# Substitutions in a nanobody modelled against a Sam37/metaxin domain protein

The target is a mitochondrial outer membrane transport complex Sam37/metaxin N-terminal domain-containing protein from Sauria, possibly a single domain of it.

Target sequence: MAAPMELYCWAGGWGLPTVDPDCLTVLTYARFTGAPLKVHKITNPWRSPSGSLPALKTSDGVISDTQEIITHFRKQQFNADYDLSALQGADTLAFLSLVHRKLLPMLIHTFWVDAKNYVEHTRKWYAEAIPFPLNFFLPSRMQKRQLERLQTVCGENWQDDEEQLEKQLYRDGCECLTLLSQRLRLQSFSRPI

Starting nanobody: QVQLQESGGGLVQAGGSLRLSCAASGNFSSDYFMGWYRQAPGKEREFVAGIFNNGITNYADSVKGRFTISRDNAKNTVYLQMNSLKPEDTAVYYCAVLQGDDDNPYGYEYYWGQGTQVTVSS

Predicted complex (target, then binder):
């Protein structure tokens, strides 16, 4: 009998089961699938089998990329999309692309780039949660990585003017949330959490 | 890739002083932390004092006001001045470097010296 998969993710905070959006994505997907999964919510990335978070430990190894983790669940027949029609599947892919291009950049900016939010909220949480002396280094390295990620996702739409970039990201993110809200109203009772 | 050699340990009377040195060789990354840990018999290794690459120092509560860490950047050497020594300070003192890997945001590793014995008699 194969051992259950083990998911390692950042601990919860701010009213969320995990503070990290990638960890939240994987944890939420896994919950919808009903997969037999042991979840480790941690604050020391050295306790992760890959040294990063999220990480999925399987019988075949460790997967640290968010999309690869979800792909692994789907290959193990833990597919949250299993009952969707071809049209619903195409809609799902379109909404996933929208979330990745429009919502995720706003989240990165809000938590990691906005100077007040980063210093008073995000850095504070990670510096208090991560053990000494890593907590001196890791928040700023995570911020640098998140800024690089934001630049990559924005691509040619990147704006050097911080005020204009912020307006663009929040406008796009609010539009994304509005579209998702409208979609949920039309599809009432689609998927309980 | 980083090698550490401690010196300066020994036997001293309570209330006395010792100065530990840690000479480091090899290549340091841009982010590093150098410091001292100690391990008494039957106990886990514990942090004593450290200094970050930007010069910020940190001390365990048990040694604040008695121990001072400093660094000579020209010699890549870290010193621990230990004053007002107590029998409870008796331990093997290890020099350590924690440094990062620029390609992995979580890739930090400790490098350890072999340790130097400090014994404080009452």
């Amino acid at each position: 009998m194969a051992a259950p998969m083990e998911l390692y993710c950042w601990a919860g905070g701010w009213g969320l089961p995990t503070v990290d959006p990638d960890c939240l994505t994987v944890l939420t997907y896994a919950r919808f699938t009903g997969a037999p999964l042991k979840v480790h919510k941690i604050t020391n990335p050295w306790r992760s089998p890959s040294g990063s978070l999220p990480a999925l430990k399987t019988s075949d190894g460790v997967i640290s990329d968010t999309q690869e983790i979800i792909t692994h669940f789907r290959k193990q027949q833990f597919n949250a999309d299993y009952d969707l029609s071809a049209l619903q599947g195409a809609d799902t892919l379109a909404f996933l692309s929208l979330v990745h291009r429009k919502l995720l950049p706003m989240l990165i900016h809000t938590f990691w780039v906005d100077a007040k939010n980063y210093v008073e909220h995000t850095r504070k949480w990670y510096a208090e949660a991560i053990p000494f002396p890593l907590n001196f280094f890791l928040p700023s390295r995570m911020q640098k990585r998140q800024l690089e990620r934001l630049q990559t996702v924005c691509g040619e739409n990147w704006q050097d003017d911080e005020e204009q970039l912020e307006k663009q990201l929040y406008r796009d993110g609010c539009e994304c949330l509005t579209l998702l809200s409208q979609r949920l109203r039309l599809q009432s009772f689609s998927r309980p959490i | 890739q980083v090698q550490l050699q401690e010196s300066g340990g020994g036997l001293v009377q309570a209330g006395g002083s010792l100065r530990l040195s840690c000479a480091a060789s090899g290549n340091f990354s841009s982010d590093y932390f150098m410091g001292w840990y100690r391990q008494a018999p039957g106990k886990e290794r514990e942090f004593v004092a450290g200094i970050f690459n930007n010069g910020i120092t940190n001390y365990a509560d048990s040694v604040k006001g008695r121990f001072t860490i400093s660094r000579d950047n020209a010699k890549n050497t870290v010193y621990l001045q230990m004053n007002s020594l107590k029998p409870e300070d008796t331990a093997v003192y290890y020099c350590a470097v924690l440094q990062g890997d620029d390609d992995n945001p979580y890739g930090y590793e400790y490098y350890w010296g072999q340790g130097t014995q400090v014994t404080v008699s009452s």

The site is largely hydrophobic. Target helices contribute P45, W46, P133, L134, F136, F137, L138, R141, M142 and R145, a strand contributes W10, and loops add G51, S52, L53 and F132. Numbering is sequential along each chain and follows no antibody scheme.

No nanobody here has been made or assayed; all structures and binding effects are computed. Each candidate is built from and compared with the template, the best design so far. All substitutions are in the binder.

## Y108->E

In CDR3, Y108 lies against target L134, F137, L138 and R141, hydrogen bonds to R141, and forms a backbone hydrogen bond with W46. Glutamate brings a large predicted loss, with no reliable bound structure. A carboxylate probably cannot replace a ring in such nonpolar surroundings, even beside an arginine.

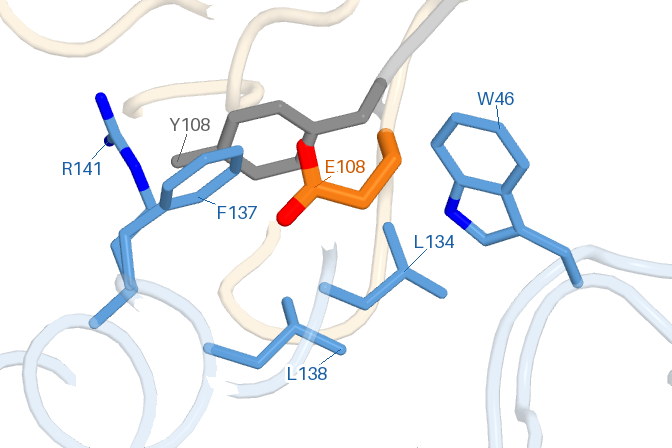
Y108->E beside target W46, L134, F137, L138 and R141, with the old side chain gray, the new one orange and target residues blue. The close-ups each come from a single predicted structure, whose polar contacts are dashed; the text goes by what most predictions agree on, which may be fewer bonds.

## F33->H, L98->W, D101->T

CDR1 residue F33 contacts target F132, P133 and F137. In CDR3, L98 meets W46 and P133, and D101 has a backbone hydrogen bond with R141. The candidate ranks far lower, and its placement is uncertain. Histidine's polarity or tryptophan's bulk could be responsible.

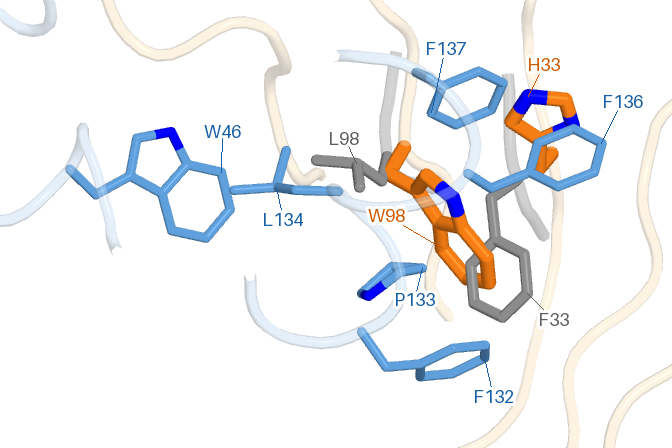
F33->H and L98->W, overlaid on the template's pose, near target W46, F132, P133 and F137.

## D101->Y, Y106->M, Y110->P

Alongside the backbone bond from D101 to target R141, Y106 spans target W10, P45, G51, S52, L138 and M142, while Y110 covers W46 and P133. This is expected to be a much weaker binder, with no dependable docking. Two contacting rings are removed at once, and proline may also distort CDR3.

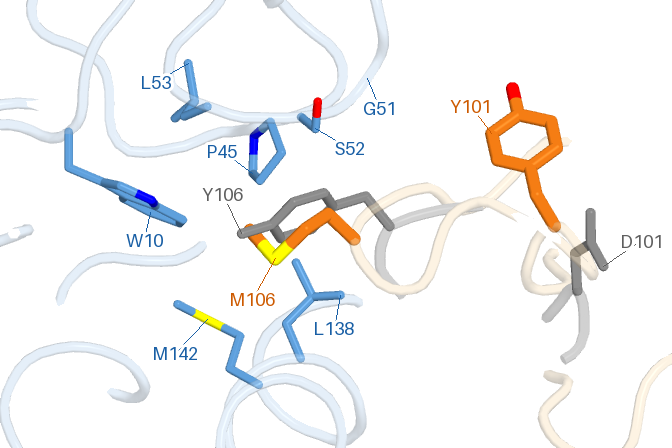
Y106->M and D101->Y with target W10, P45, L138 and M142.

## F33->I, L98->A, P105->Y

F33 and L98 flank target P133, whereas P105 in CDR3 only grazes L138 and R141. The combination is computed to be strongly unfavorable and yields no trustworthy complex. Smaller residues at 33 and 98 plausibly leave gaps around P133, though the tyrosine may contribute.

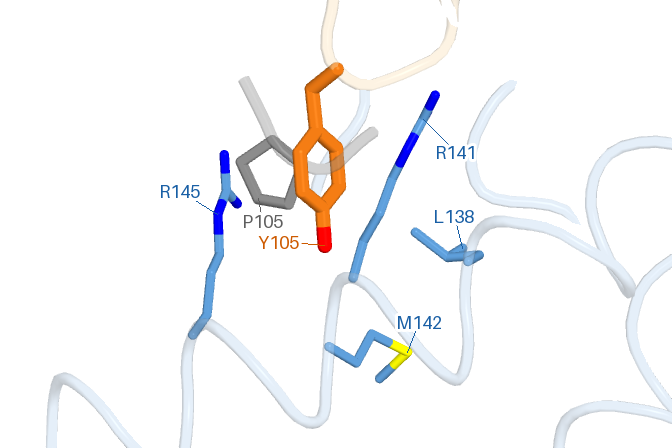
P105->Y near target L138, R141, M142 and R145.

## Y32->F

Y32 in CDR1 makes marginal contact with target F137. The ranking is essentially unchanged, and the template is kept. F32 is equally peripheral, suggesting that the hydroxyl matters little, although binder Y110 loses contact with target P133.

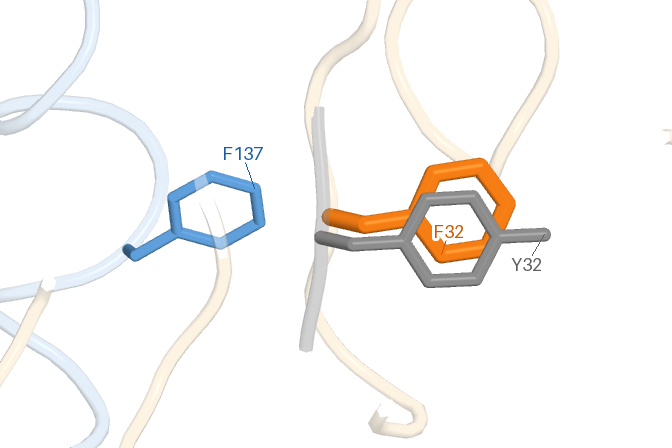
Y32->F beside target F137.

## D31->S, F52->L, D103->W

D31 in CDR1 rests on target F137, F52 in CDR2 sits among F132, P133, F136 and F137, and D103 has no persistent contact. A large predicted loss follows, leaving the binding mode unresolved. Removing the ring at 52 from this aromatic cluster is a plausible cause, but it is not tested alone.

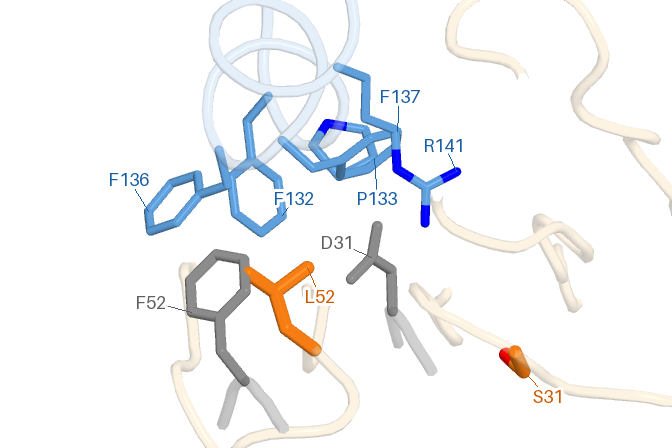
F52->L and D31->S with target F132, P133, F136, F137 and R141.

## N54->Y, N104->Y, Y106->H

N54 in CDR2 brushes target F136, N104 has a backbone hydrogen bond with R141, and Y106 reaches from W10 to M142. The candidate ranks far below the template and has no convincing position on the target. Histidine may fill the space at 106 poorly, or the added tyrosines may disturb their loops.

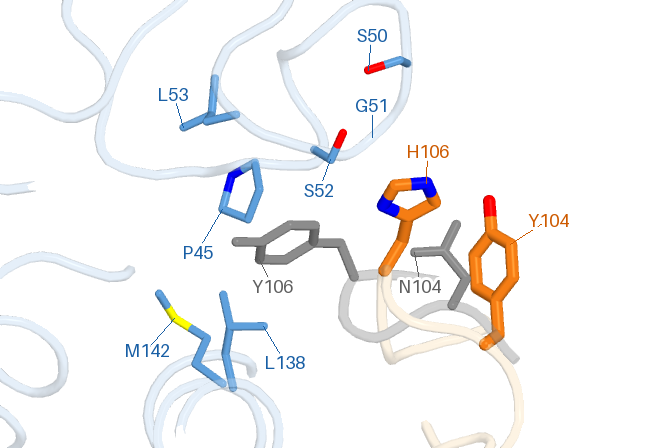
Y106->H and N104->Y near target P45, G51, S52, L138 and M142.

## D31->E, N104->L, P105->I

D31 touches target F137, N104 bonds to R141 through the backbone, and P105 lies just within reach of L138 and R141. This candidate is expected to be a stronger binder and becomes the template.

E31 keeps the F137 contact and adds a salt bridge to R141, presumably through its longer reach. L104 preserves the backbone bond. I105 gains a backbone bond with R141, which proline's nitrogen could not donate, and nestles against R141, M142 and R145. Binder Y110 slips off P133. The credit cannot be divided from this comparison.

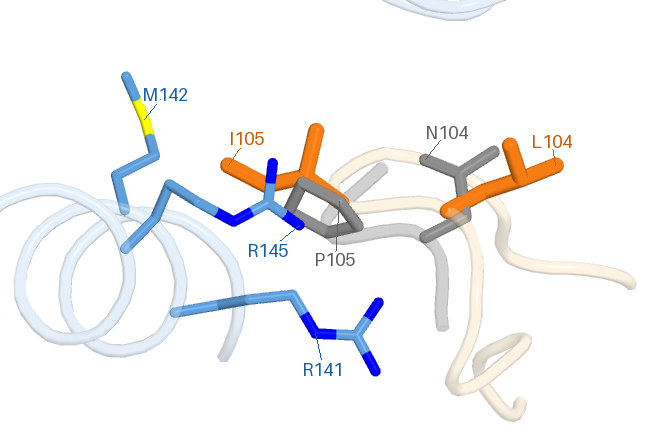
P105->I and N104->L with target R141, M142 and R145.

## L98->D, D101->S, D102->S

L98 lies against target W46 and P133, D101 has its backbone bond with R141, and D102 approaches R141 only lightly. The result is a large predicted loss without a credible complex. Placing a charge against tryptophan and proline is probably costly, as may be removing two acidic groups near R141.

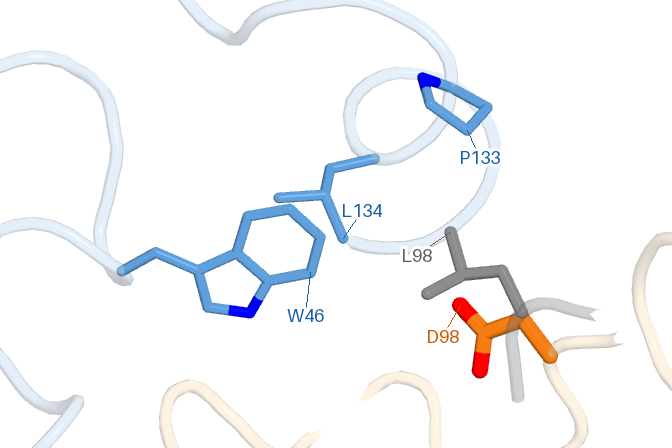
L98->D, overlaid on the template's pose, with target W46, P133 and L134.

## N53->R, N58->H, I105->Y

In CDR2, N53 skims target F137 and N58 contacts F132; I105 engages R141, M142 and R145. The candidate ranks lower. R53 finds no steady partner, and Y105 retains only R145. H58 reaches both F132 and F136, and binder Y106 gains a hydrogen bond to W10, but binder N54 and I56 leave F136. Tyrosine may fit the surface at 105 less well than isoleucine.

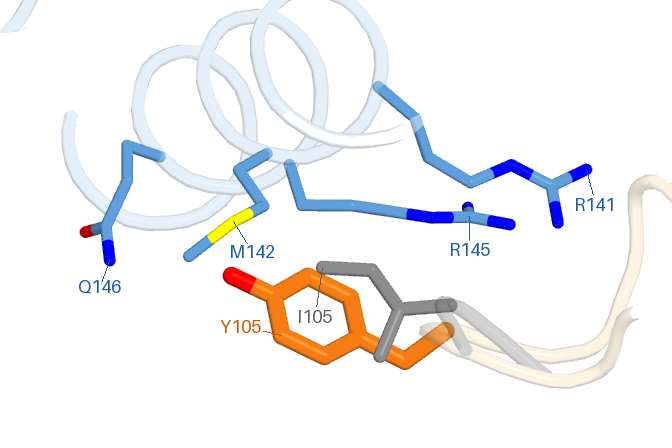
I105->Y near target R141, M142, R145 and Q146.

## Y108->F

In the current template, Y108 contacts target W46, L134, F137, L138 and R141, with a backbone bond to W46 but no hydrogen bond to R141. Removing its hydroxyl is computed to be favorable, and F108 is carried forward. It keeps these interactions except the packing against W46. The gain may come from no longer burying a polar group in a hydrophobic pocket.

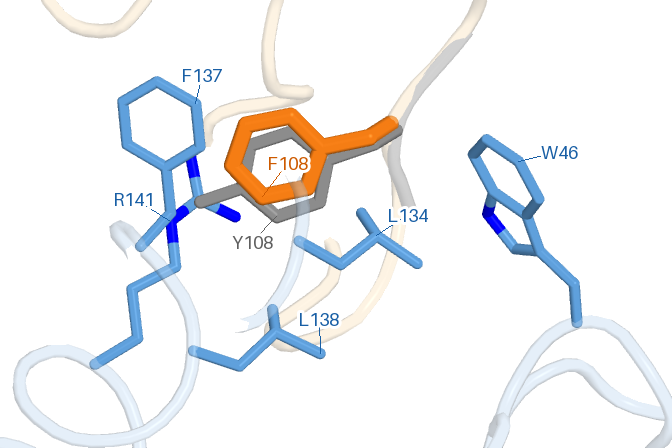
Y108->F among target W46, L134, F137, L138 and R141.

## F33->L, F52->G, N53->T

F33 and F52 together cover target F132, P133, F136 and F137, with N53 at the edge of F137. A much weaker binder is expected, and no bound arrangement is well supported. Losing both rings probably strips most of the cover from this patch.

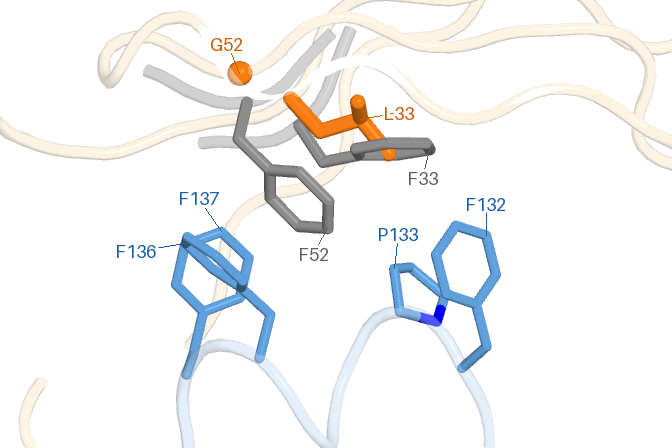
F33->L and F52->G, overlaid on the template's pose, with target F132, P133, F136 and F137.

## F52->W, Y106->D, G107->R

F52 occupies the target's phenylalanine cluster, Y106 lies between W10, P45, L138 and M142, and G107 scarcely meets R141. The set is computed to be highly unfavorable, with no reliable placement. Aspartate offers little nonpolar surface, arginine may repel target R141, and tryptophan may crowd the cluster.

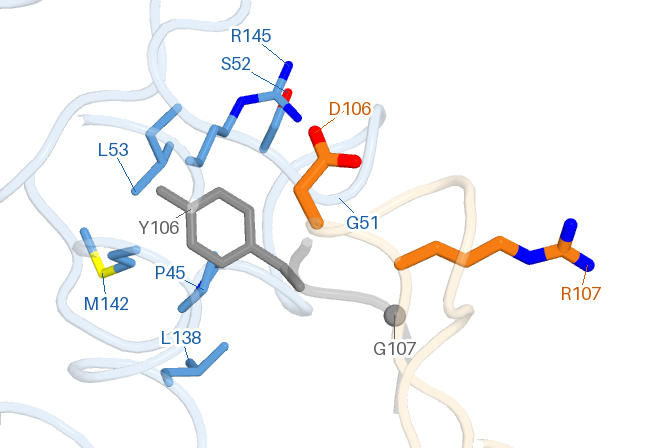
Y106->D and G107->R near target P45, L138, M142 and R145.

## Y106->K

Y106 contacts target W10, P45, G51, S52, L138 and M142. Lysine alone gives a predicted loss. It hydrogen bonds to the backbone of target S50 and touches S50 and G51, abandoning the hydrophobic partners. The neighbouring loop rearranges: binder L104 and I105 lose their backbone bonds with R141 while D103 gains one, and L104 settles against R141 and R145 as I105 leaves R145. The ring thus appears both to fill its pocket and to organize CDR3.

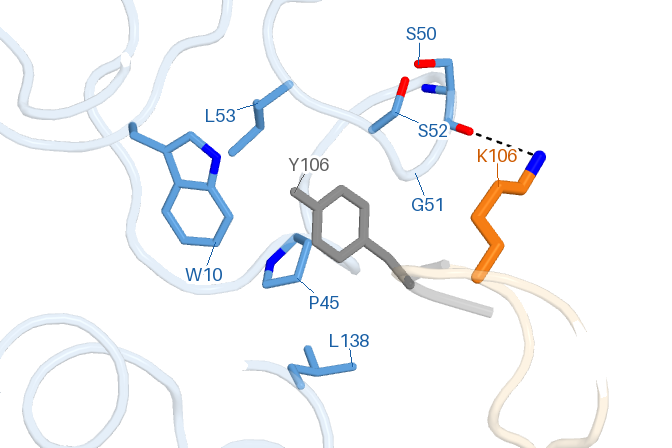
Y106->K with target W10, P45, S50, G51, S52 and L138.

## N53->W, N58->H, Y110->W

N53 is on the fringe of target F137, N58 touches F132, and Y110 now contacts only W46. The candidate ranks higher and becomes the template.

W53 lies across F136 and F137, H58 stays on F132, and W110 covers both W46 and P133. Binder D102 gains a salt bridge to R141, and Y106 hydrogen bonds to W10 and the backbone of target L53. Binder N54 loses F136, and I105 loses its backbone bond with R141. The broad indole rings likely bury more hydrophobic surface, although no substitution is isolated.

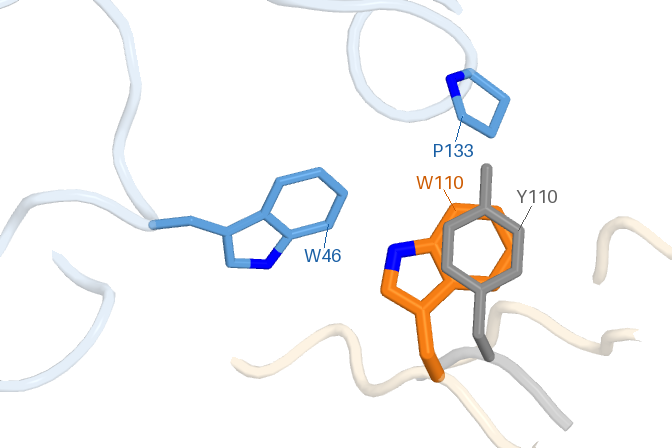
Y110->W beside target W46 and P133.

## E31->D, L104->D, F108->Y

E31 forms a salt bridge with target R141, L104 has a backbone bond with it, and F108 fills the pocket at L134, F137 and L138. This is expected to be a weaker binder. D31 keeps the salt bridge and touches F137, D104 keeps the backbone bond, and Y108 adds a hydrogen bond to R141. Binder Y106, however, loses its bonds to target W10 and L53. The added polarity at 104 and 108 may cost more than it returns.

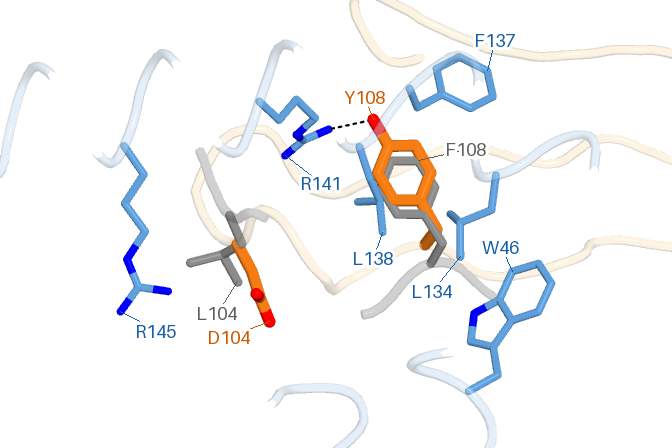
F108->Y and L104->D with target W46, L134, F137, L138, R141 and R145.

## S29->P, H58->N, F108->Y

S29 in CDR1 has no regular target contact, H58 touches target F132, and F108 sits against L134, F137, L138 and R141. The predicted loss is large. P29 remains off the interface, N58 keeps F132, and Y108 hydrogen bonds to R141 and adds packing against W46. Binder D102 gains a backbone bond with R145, but E31 loses its salt bridge and Y106 its bond to target L53. Proline may reshape CDR1, though these contacts hardly explain the size of the drop.

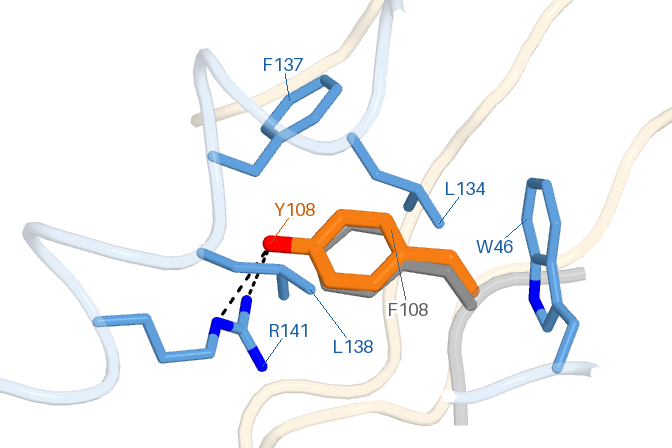
F108->Y with target W46, L134, F137, L138 and R141.

## L104->N

L104 engages target R141 through a backbone hydrogen bond. Restoring asparagine is computed to be unfavorable. That bond survives and binder I105 regains its own, but E31 and D102 both lose their salt bridges to R141. Leucine therefore seems to act indirectly, perhaps favoring a loop shape that supports those charge pairs.

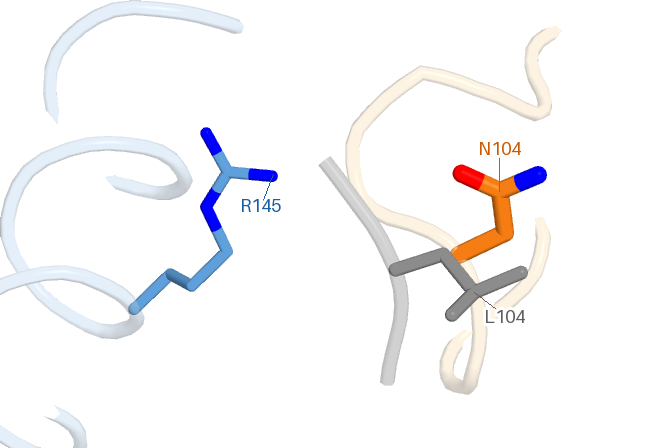
L104->N near target R145.

## The final design

The best design carries D31->E, N53->W, N58->H, N104->L, P105->I, Y108->F and Y110->W. It ranks far above the starting nanobody, and its interface is predicted with confidence.

Final sequence: QVQLQESGGGLVQAGGSLRLSCAASGNFSSEYFMGWYRQAPGKEREFVAGIFWNGITHYADSVKGRFTISRDNAKNTVYLQMNSLKPEDTAVYYCAVLQGDDDLIYGFEWYWGQGTQVTVSS

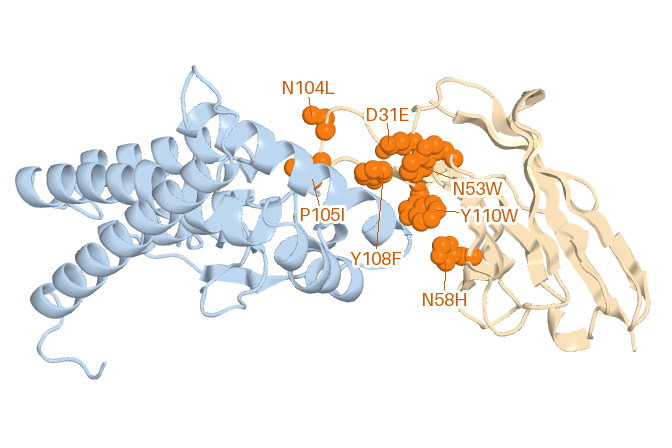
The final complex, with the target pale blue, the binder pale orange and side chains that differ from the start as orange spheres.

## What the predictions favor

The predictions favor broad hydrophobic coverage, with acidic residues around target R141. Binder F33, F52 and W53, supported by framework F47 and by H58, cover the patch formed by target F132, P133, F136 and F137. Binder L98 and W110 cover target W46 and P133. The evidence for these positions comes from grouped substitutions or contacts alone.

Single substitutions support three choices in CDR3: tyrosine at 106 against target W10, P45, L138 and M142; phenylalanine at 108 against L134, F137 and L138; and leucine over asparagine at 104. Binder I105 adds nonpolar contact with target M142 and R145, while E31 and D102 pair with R141.

The predictions disfavor charged replacements for the rings at 106 and 108, and every combination that alters F33, F52 or L98 ranks far lower. An extra hydrogen bond is not expected to help if it comes at the expense of hydrophobic fit or the R141 salt bridges.